Nanobody substitutions against a Streptomyces DUF952 protein

The starting design is a 123-residue nanobody (VHH) modelled against a DUF952 domain-containing protein from Streptomyces.

Target sequence: MLLHVVPSAVWSAAPDAPYAPGSLATEGFVHCSADEASALVVAEARYRDVPGPLLVLVIDEERLAGEVRWEGSGGTLFPHVYGPIERDAVTRVLEVRRDADGRARELTPRA

Starting design: EVQLVESGGGLVQPGGSLRLSCAASGFDIVYYDMSWVRQAPGKGLEWIGTIRLGGSTYYNPSLKSLVTISRDNSKNTLYLQMNSLRAEDTATYYCAANEGDSFLIGTLKFQYWGQGTTVTVSS

Structure prediction before any mutation:
């Protein structure tokens, strides 16, 4: 399973199309995380103080048309999806609980 | 339709200050990494700095003491404050945007580019 952090407003903007974040256009792939702990690090490091609900997409990589490559630097590999994320590849949507200081504390089921 | 429109350029004396603006439409800058880039006559593109979604700023180390990037999310507008301007700061200044899912800082690859505004520093 792959995880992807995205603001709710961005995820909901074009709900009838495959999800194609900006990195697909500029880098050729979608940034993903291998586990919940890594997704929370991304949520805190990259999305601190972003308004509105912050989501984590749980992705079944077997449902993706795009290739998944494990790439990175500093001795750690991260999953990159070389293609858009088909909506039916997202099997769950979780929400990041952020505390008053903007720290990403846990992932909760979305209501 | 996405647009980025820079303004505030013009002729300025050495030692002077200038604030450039970039008005964004068609998207909400709060979800984007917003950058300034410049191109001096006959030169390549030079990354100036980026304000990330969430508000953190990053600068080209060679320019860090001369510039300040800010934004006003309620006006959907990005700013570049430049101080102590020199002749070598003469350039066309562009604003540019990437959705916040990118992990690249200091890149010259952007989803959206403005048309640019020209700054001339001359005595």

Every complex described here is a computed model, and every binding outcome is a prediction drawn from such models rather than a measurement. Numbering runs sequentially along each chain, not by an antibody scheme.

All three binder loops meet the target. In CDR1, Val30 rests on target Pro51, and Tyr31 covers a nonpolar patch formed by target Pro7, Ala9, Val10 and Val50. In CDR2, Leu53 lies against target Tyr47 and Val50, while Arg52 sits near the like-charged target Arg46.

In CDR3, Glu99 and Asp101 hydrogen-bond to the helical Gly22–Ser23 segment of the target, and the backbones of Gly100 and Ser102 hydrogen-bond to target Arg46. Binder Phe103 lies against target His31 and Arg46, binder Ser102 and Leu104 meet target Glu27, and binder Gln111 touches target Gly22.

1. F103Y in the binder: likely a better binder than the starting design. The CDR3 ring still lies against target His31 and Arg46, and its backbone gains a hydrogen bond to target Glu27. A hydroxyl may suit these polar surroundings, although the new bond does not involve it. Tyr103 is carried forward.

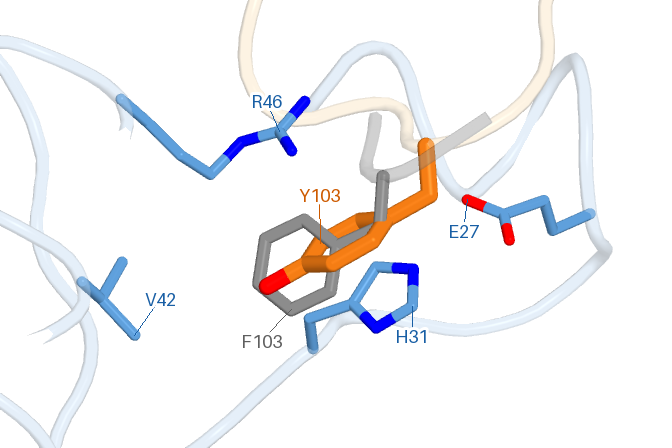
F103Y beside target Glu27, His31 and Arg46, with the old side chain in gray, the new one in orange and target residues in blue. Here and below, any dashes link polar atoms that lie close in one sampled model; a bond that most other predictions lack is treated as absent in the text.

2. D101G probably impairs binding severely. In CDR3, Asp101 sits against target Pro21 and hydrogen-bonds to Ser23 and to the backbone of Gly22 and Ser23. The mutant cannot be placed reliably on the target. A small carboxylate is a good partner for backbone amides and a serine hydroxyl, so glycine likely removes an anchor. Asp101 stays.

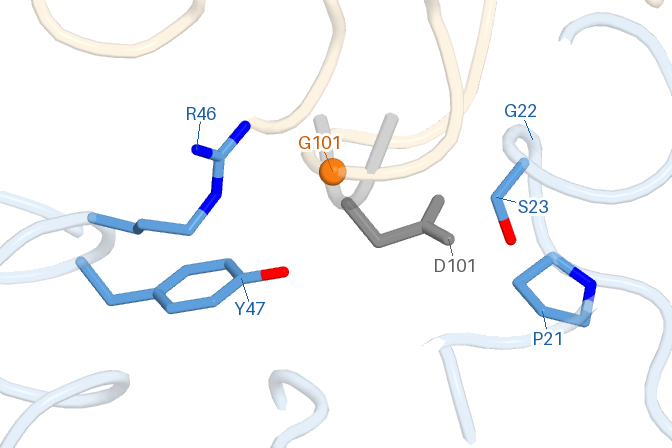
D101G laid onto the earlier design's pose, near target Pro21, Gly22 and Ser23.

3. The CDR2 and CDR3 pair L53D/L104R is predicted to weaken binding greatly. Binder Leu53 contacts target Tyr47 and Val50, and binder Leu104 contacts target Thr26 and Glu27. No dependable complex emerges for the mutant. Both substitutions put charge where a hydrocarbon side chain lay against the target, and either could be responsible. Both leucines stay.

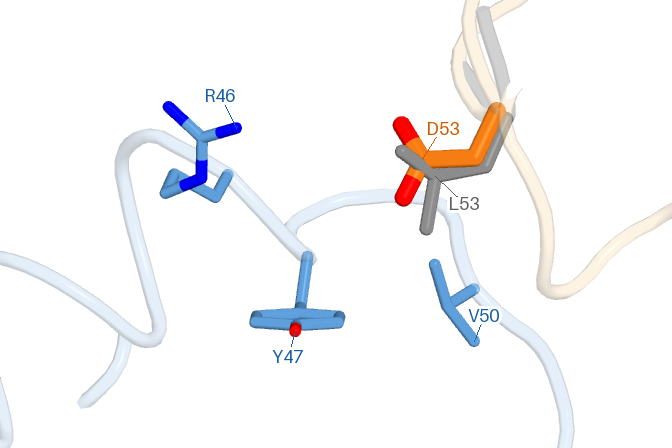
L53D superimposed on the earlier design's pose, with target Arg46, Tyr47 and Val50.

4. Modelling N98Y suggests much poorer binding to the target. Asn98, early in CDR3, only grazes target Gly22, Ala25 and Thr26, and the mutant's placement is uncertain. Such light contacts do not explain so large a loss, though a bulky ring may crowd the target or reshape the loop. The mutant is set aside.

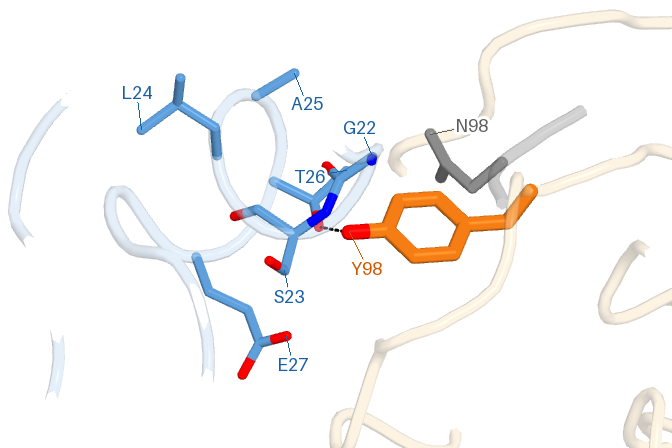
N98Y alongside the target stretch from Gly22 to Glu27.

5. If the binder is given G100D/L104D, it will likely bind the target far worse. In CDR3, the Gly100 backbone hydrogen-bonds to target Arg46, and Leu104 leans on target Thr26 and Glu27. The mutant finds no well-defined position. Losing glycine may strain the loop, and Asp104 may repel target Glu27, but the effects are not separated. Neither is kept.

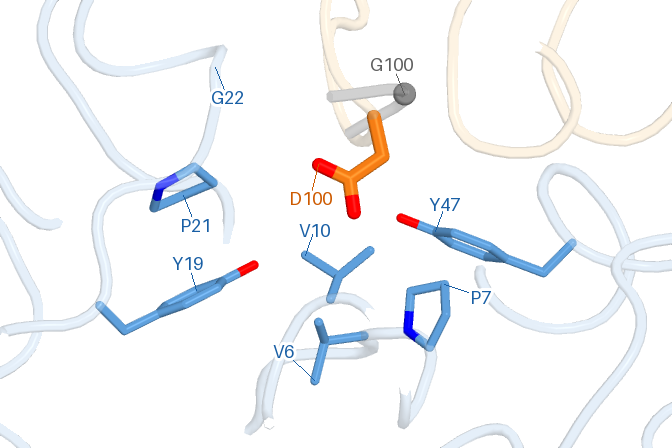
G100D among target Val10, Tyr19, Pro21, Gly22 and Tyr47.

6. D28T/Y103F in the binder: likely a poorer binder than the best design so far. CDR1 position 28 has no lasting target contact as either aspartate or threonine. Binder Phe103 keeps the backbone bond to target Glu27 and the contact with His31, but loses Arg46. Together with mutant 1, this points to the missing hydroxyl, though D28T may contribute. Asp28 and Tyr103 stay.

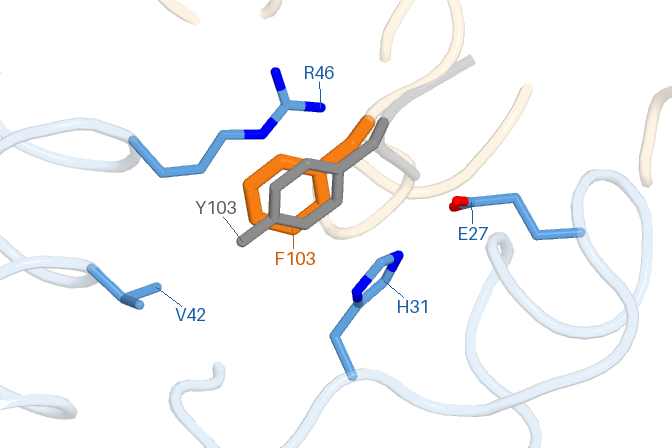
Y103F next to target Glu27, His31, Val42 and Arg46.

7. Y103E probably impairs binding sharply. Binder Glu103 retains the backbone bond to target Glu27 and still touches His31, but no longer lies against Arg46, despite their opposite charges. The site seems to prefer a broad aromatic face, and an acid may also sit poorly near target Glu27. Tyr103 is retained.

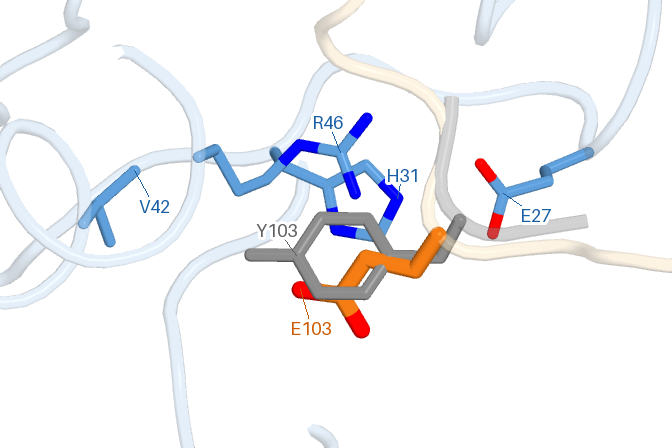
Y103E with target Glu27, His31, Val42 and Arg46.

8. The CDR1 substitution Y31N is expected to weaken binding greatly. Binder Tyr31 spreads over target Pro7, Ala9, Val10, Val50 and Pro51 and hydrogen-bonds to the Pro51 backbone. With asparagine, the model gives no trustworthy arrangement. A short polar amide presumably cannot cover this nonpolar patch as the ring does. Tyr31 stays.

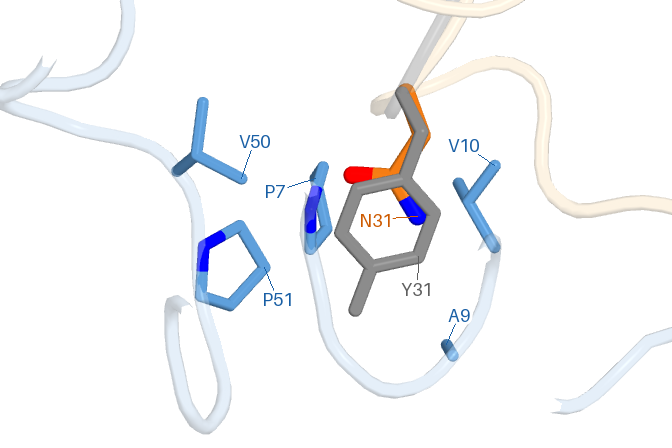
Y31N laid onto the earlier design's pose, with target Pro7, Ala9, Val10, Val50 and Pro51.

9. Modelling S102L suggests far poorer binding. In the best design so far, CDR3 Ser102 touches and hydrogen-bonds to target Thr26, while its backbone bonds to target Arg46. The mutant has no reliable placement. Leucine lacks the hydroxyl and may be too large for this polar spot, so the fit of the whole loop could suffer. Ser102 remains.

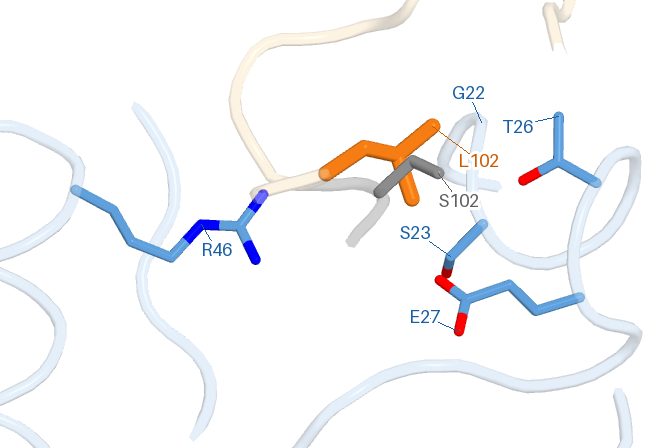
S102L near target Ser23, Thr26, Glu27 and Arg46.

10. Given N98S/G100Y, the binder will likely bind the target much worse. Binder Asn98 skims target Gly22, Ala25 and Thr26, and binder Gly100 offers its backbone to target Arg46. Where the mutant sits is unresolved. Replacing glycine with a large ring is the more drastic change and may distort CDR3, but the serine could also matter. Both are dropped.

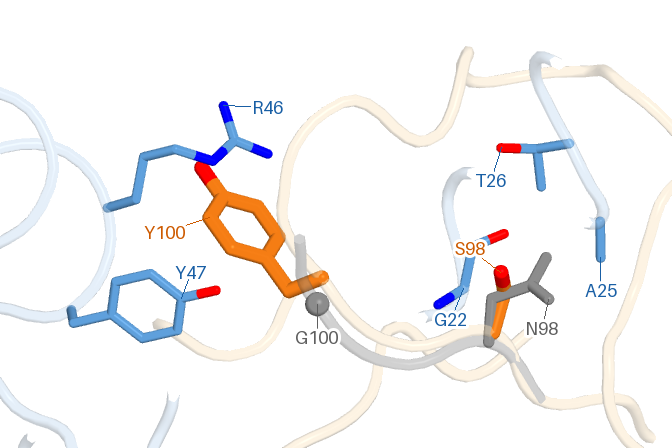
N98S/G100Y superimposed on the earlier design's pose, with target Gly22, Thr26, Arg46 and Tyr47.

11. N98T/L104Y in the binder: likely a much poorer binder than the best design so far. Binder Thr98 still brushes target Gly22 and Thr26, though no longer Ala25. Binder Tyr104 keeps leucine's contact with target Glu27 but loses Thr26. A flat ring may fit there less well than a branched chain, yet these small contact changes hardly explain the size of the drop. Neither is kept.

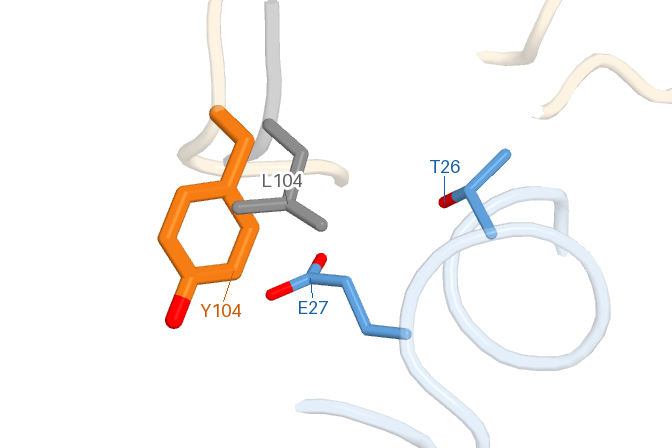
L104Y beside target Thr26 and Glu27.

12. D101R/S102I probably impairs binding severely. Binder Asp101 hydrogen-bonds to target Gly22 and Ser23, and binder Ser102 to target Thr26 and Arg46. The mutant yields no convincing complex. Both small polar side chains give way to larger ones with different chemistry, and the result agrees with the single substitutions in mutants 2 and 9. The best design so far still carries only F103Y.

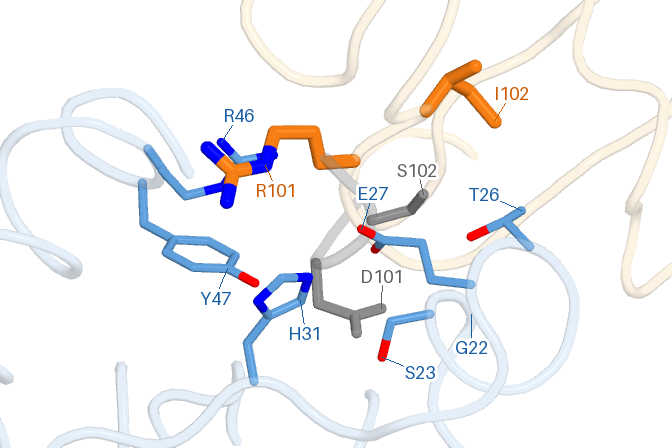
D101R/S102I laid onto the earlier design's pose, near target Gly22, Ser23, Thr26, Glu27 and Arg46.

13. The CDR1 and CDR3 pair V30T/E99G is predicted to strengthen binding. Binder Thr30 rests on target Pro51, as the similarly shaped valine did. Binder Glu99 lay against target Val10, Tyr19 and Pro21 and hydrogen-bonded to Tyr19, whereas Gly99 merely grazes Gly22. Binder Leu104 also loses target Thr26. The contacts therefore do not explain the gain. Glycine may relax the loop or spare the cost of burying a charge, but neither substitution is tested alone. Both are carried forward with F103Y.

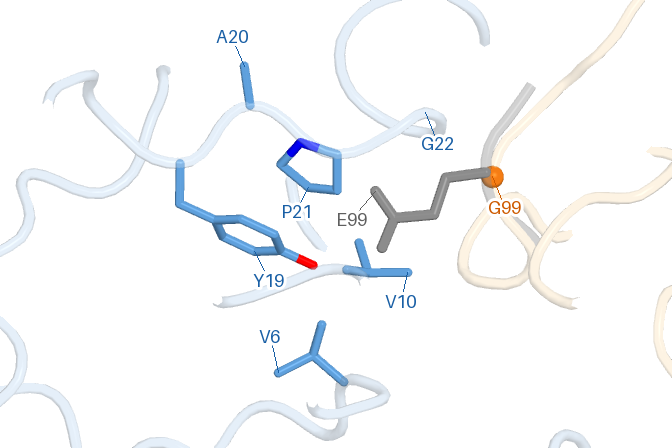
E99G with target Val10, Tyr19, Pro21 and Gly22.

14. Modelling R52E/N98Y suggests much poorer binding. CDR2 Arg52 lies close to target Arg46, so an acid there might ease charge repulsion, while binder Asn98 has only a faint contact with target Thr26. The mutant cannot be positioned with any certainty. Since N98Y alone is heavily disfavored in mutant 4, this result says little about the charge reversal. Neither is adopted.

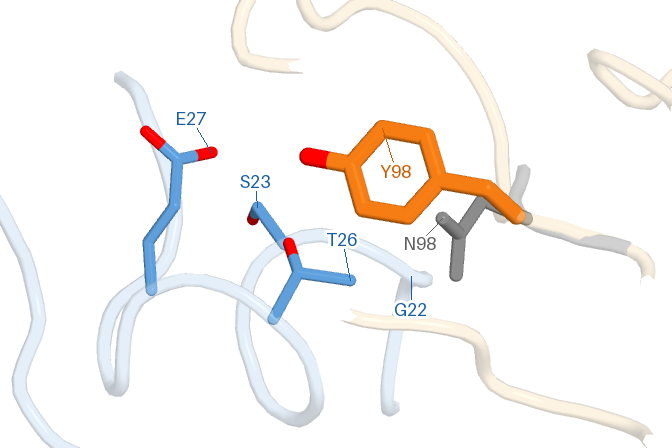
N98Y superimposed on the earlier design's pose, with target Gly22, Ser23, Thr26 and Glu27.

15. If the binder is given Y31H, it will likely bind the target far worse. Binder Tyr31 covers target Pro7, Ala9, Val10 and Val50 and hydrogen-bonds to the Pro51 backbone. The histidine mutant has no dependable placement. Histidine is aromatic but, like asparagine, smaller and more polar than tyrosine, which suggests that the patch needs a larger hydrophobic surface. Tyr31 stays.

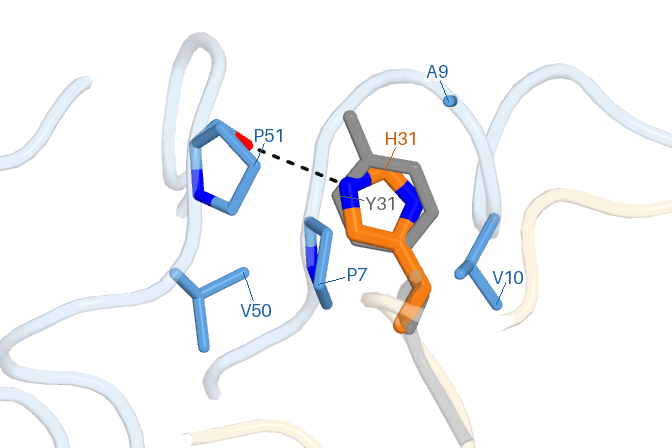
Y31H in the binder beside target Pro7, Ala9, Val10, Val50 and Pro51.

16. K109T/F110Y in the binder: likely a better binder than the best design so far. Late in CDR3, Thr109 contacts target Thr26 as lysine did, and Tyr110 skims it as phenylalanine did. Elsewhere, binder Arg52 gains a hydrogen bond to the target Arg46 backbone, and binder Leu104 regains target Thr26. Hydrogen bonds from binder Tyr31, Gly100 and Asp101 to target Pro51, Arg46 and Tyr47, respectively, disappear. The pair may reseat the loops a little, though neither substitution can be credited alone. Both are carried forward.

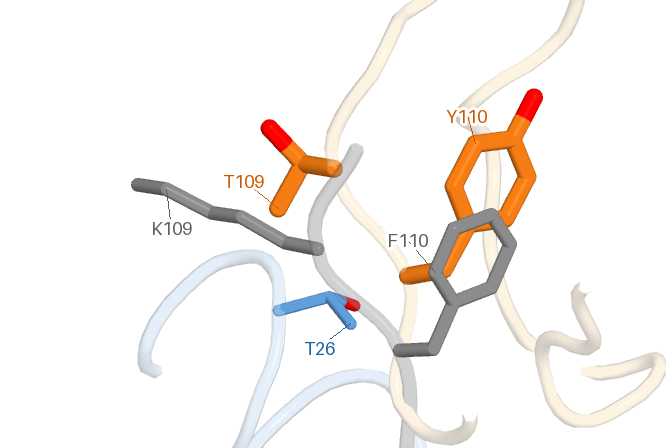
K109T/F110Y next to target Thr26.

17. L104S/T109E probably impairs binding greatly. Binder Leu104 lay against target Thr26 and Glu27, but Ser104 scarcely reaches Glu27. Binder Glu109 keeps the contact with target Thr26. The hydrogen bonds lost in mutant 16 return, and the one gained by binder Arg52 goes, so restored bonds need not mean a better design. Lost leucine packing or a new acid in the vicinity of target Glu27 could be the cause. Leu104 and Thr109 stay.

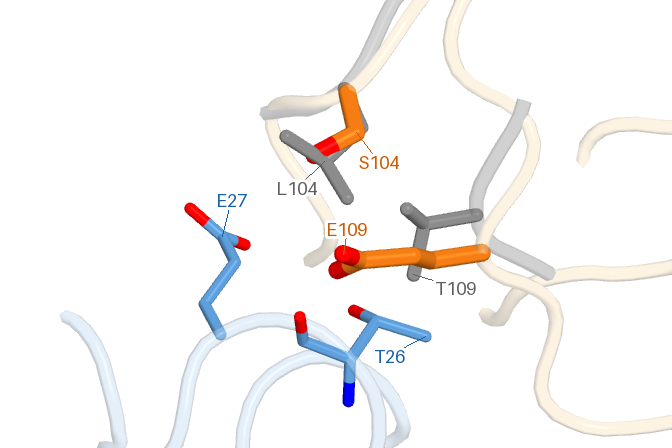
L104S/T109E with target Thr26 and Glu27.

18. The CDR2 and CDR3 pair G54K/N98R is expected to weaken binding sharply. Binder Gly54 lightly touches target Arg48, Asp49 and Val50, and binder Asn98 grazes target Thr26. No reliable complex forms in the model. Long, positively charged side chains may lack room at these sites, but their separate effects are unknown. The mutant is set aside.

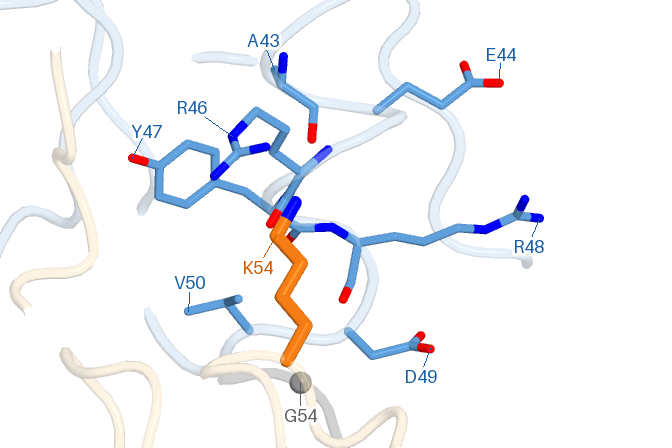
G54K laid onto the earlier design's pose, near target Arg46, Tyr47, Arg48, Asp49 and Val50.

19. Modelling Y31P/G100E suggests far poorer binding. Binder Tyr31 covers target Pro7, Ala9, Val10 and Val50, while binder Gly100 now only brushes target Arg46 and Tyr47. The mutant's position is undetermined. Proline removes the aromatic ring and constrains CDR1, and glutamate adds bulk and charge to CDR3, so either could do the damage. Neither is kept.

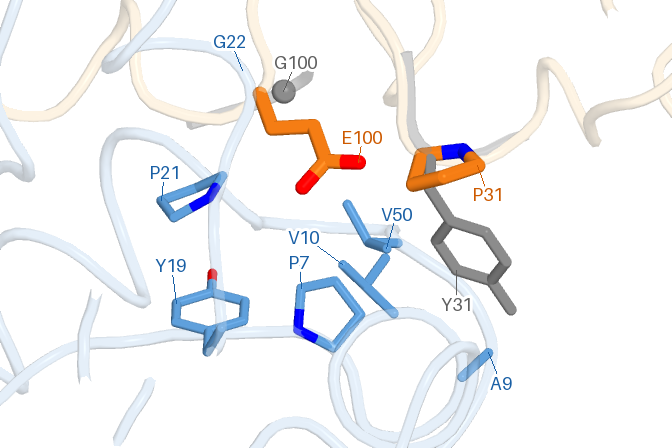
Y31P/G100E superimposed on the earlier design's pose, with target Pro7, Val10, Tyr19, Pro21 and Val50.

The best design overall is mutant 16, which carries V30T/E99G/F103Y/K109T/F110Y. It is predicted to bind far better than the starting design, and its interface is modelled with confidence.

Final design: EVQLVESGGGLVQPGGSLRLSCAASGFDITYYDMSWVRQAPGKGLEWIGTIRLGGSTYYNPSLKSLVTISRDNSKNTLYLQMNSLRAEDTATYYCAANGGDSYLIGTLTYQYWGQGTTVTVSS

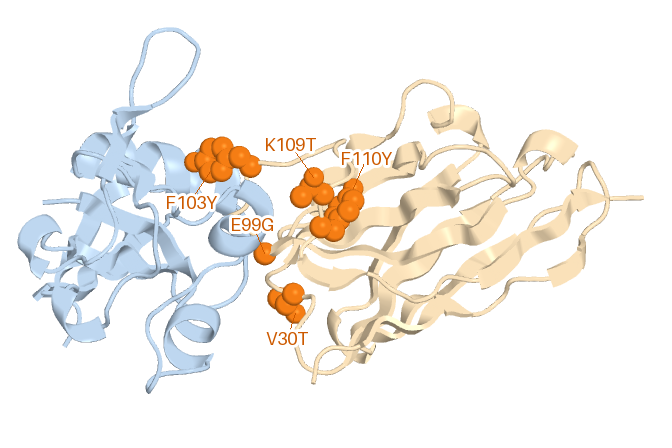
The whole final complex, with the target in pale blue, the binder in pale orange and the side chains that differ from the start as orange spheres.

For this target, the predictions favor a binder that combines hydrophobic cover with a compact, polar stretch of CDR3. Binder position 31 needs a large aromatic side chain over target Pro7, Ala9, Val10 and Val50. At binder position 103, against target His31 and Arg46, tyrosine is preferred to phenylalanine and strongly preferred to glutamate. Binder Asp101 supplies hydrogen bonds to target Gly22 and Ser23, and the small Ser102 presents its backbone to target Arg46. Binder Leu53, on target Tyr47 and Val50, and binder Leu104, on target Thr26 and Glu27, also appear worth keeping, although both are changed only in double mutants.

Around that core, the predictions favor binder Thr30 with Gly99, and Thr109 with Tyr110, each supported only as a pair. They disfavor smaller polar residues at binder position 31, loss of the Asp101 side chain, and bulky replacements for Asn98 or Ser102. Every mutant that replaces binder Gly100 or introduces a charged side chain also fares much worse, though most of these carry a second substitution. The models thus favor keeping the central CDR3 residues small and the aromatic and leucine contacts intact over adding charge to match the target's.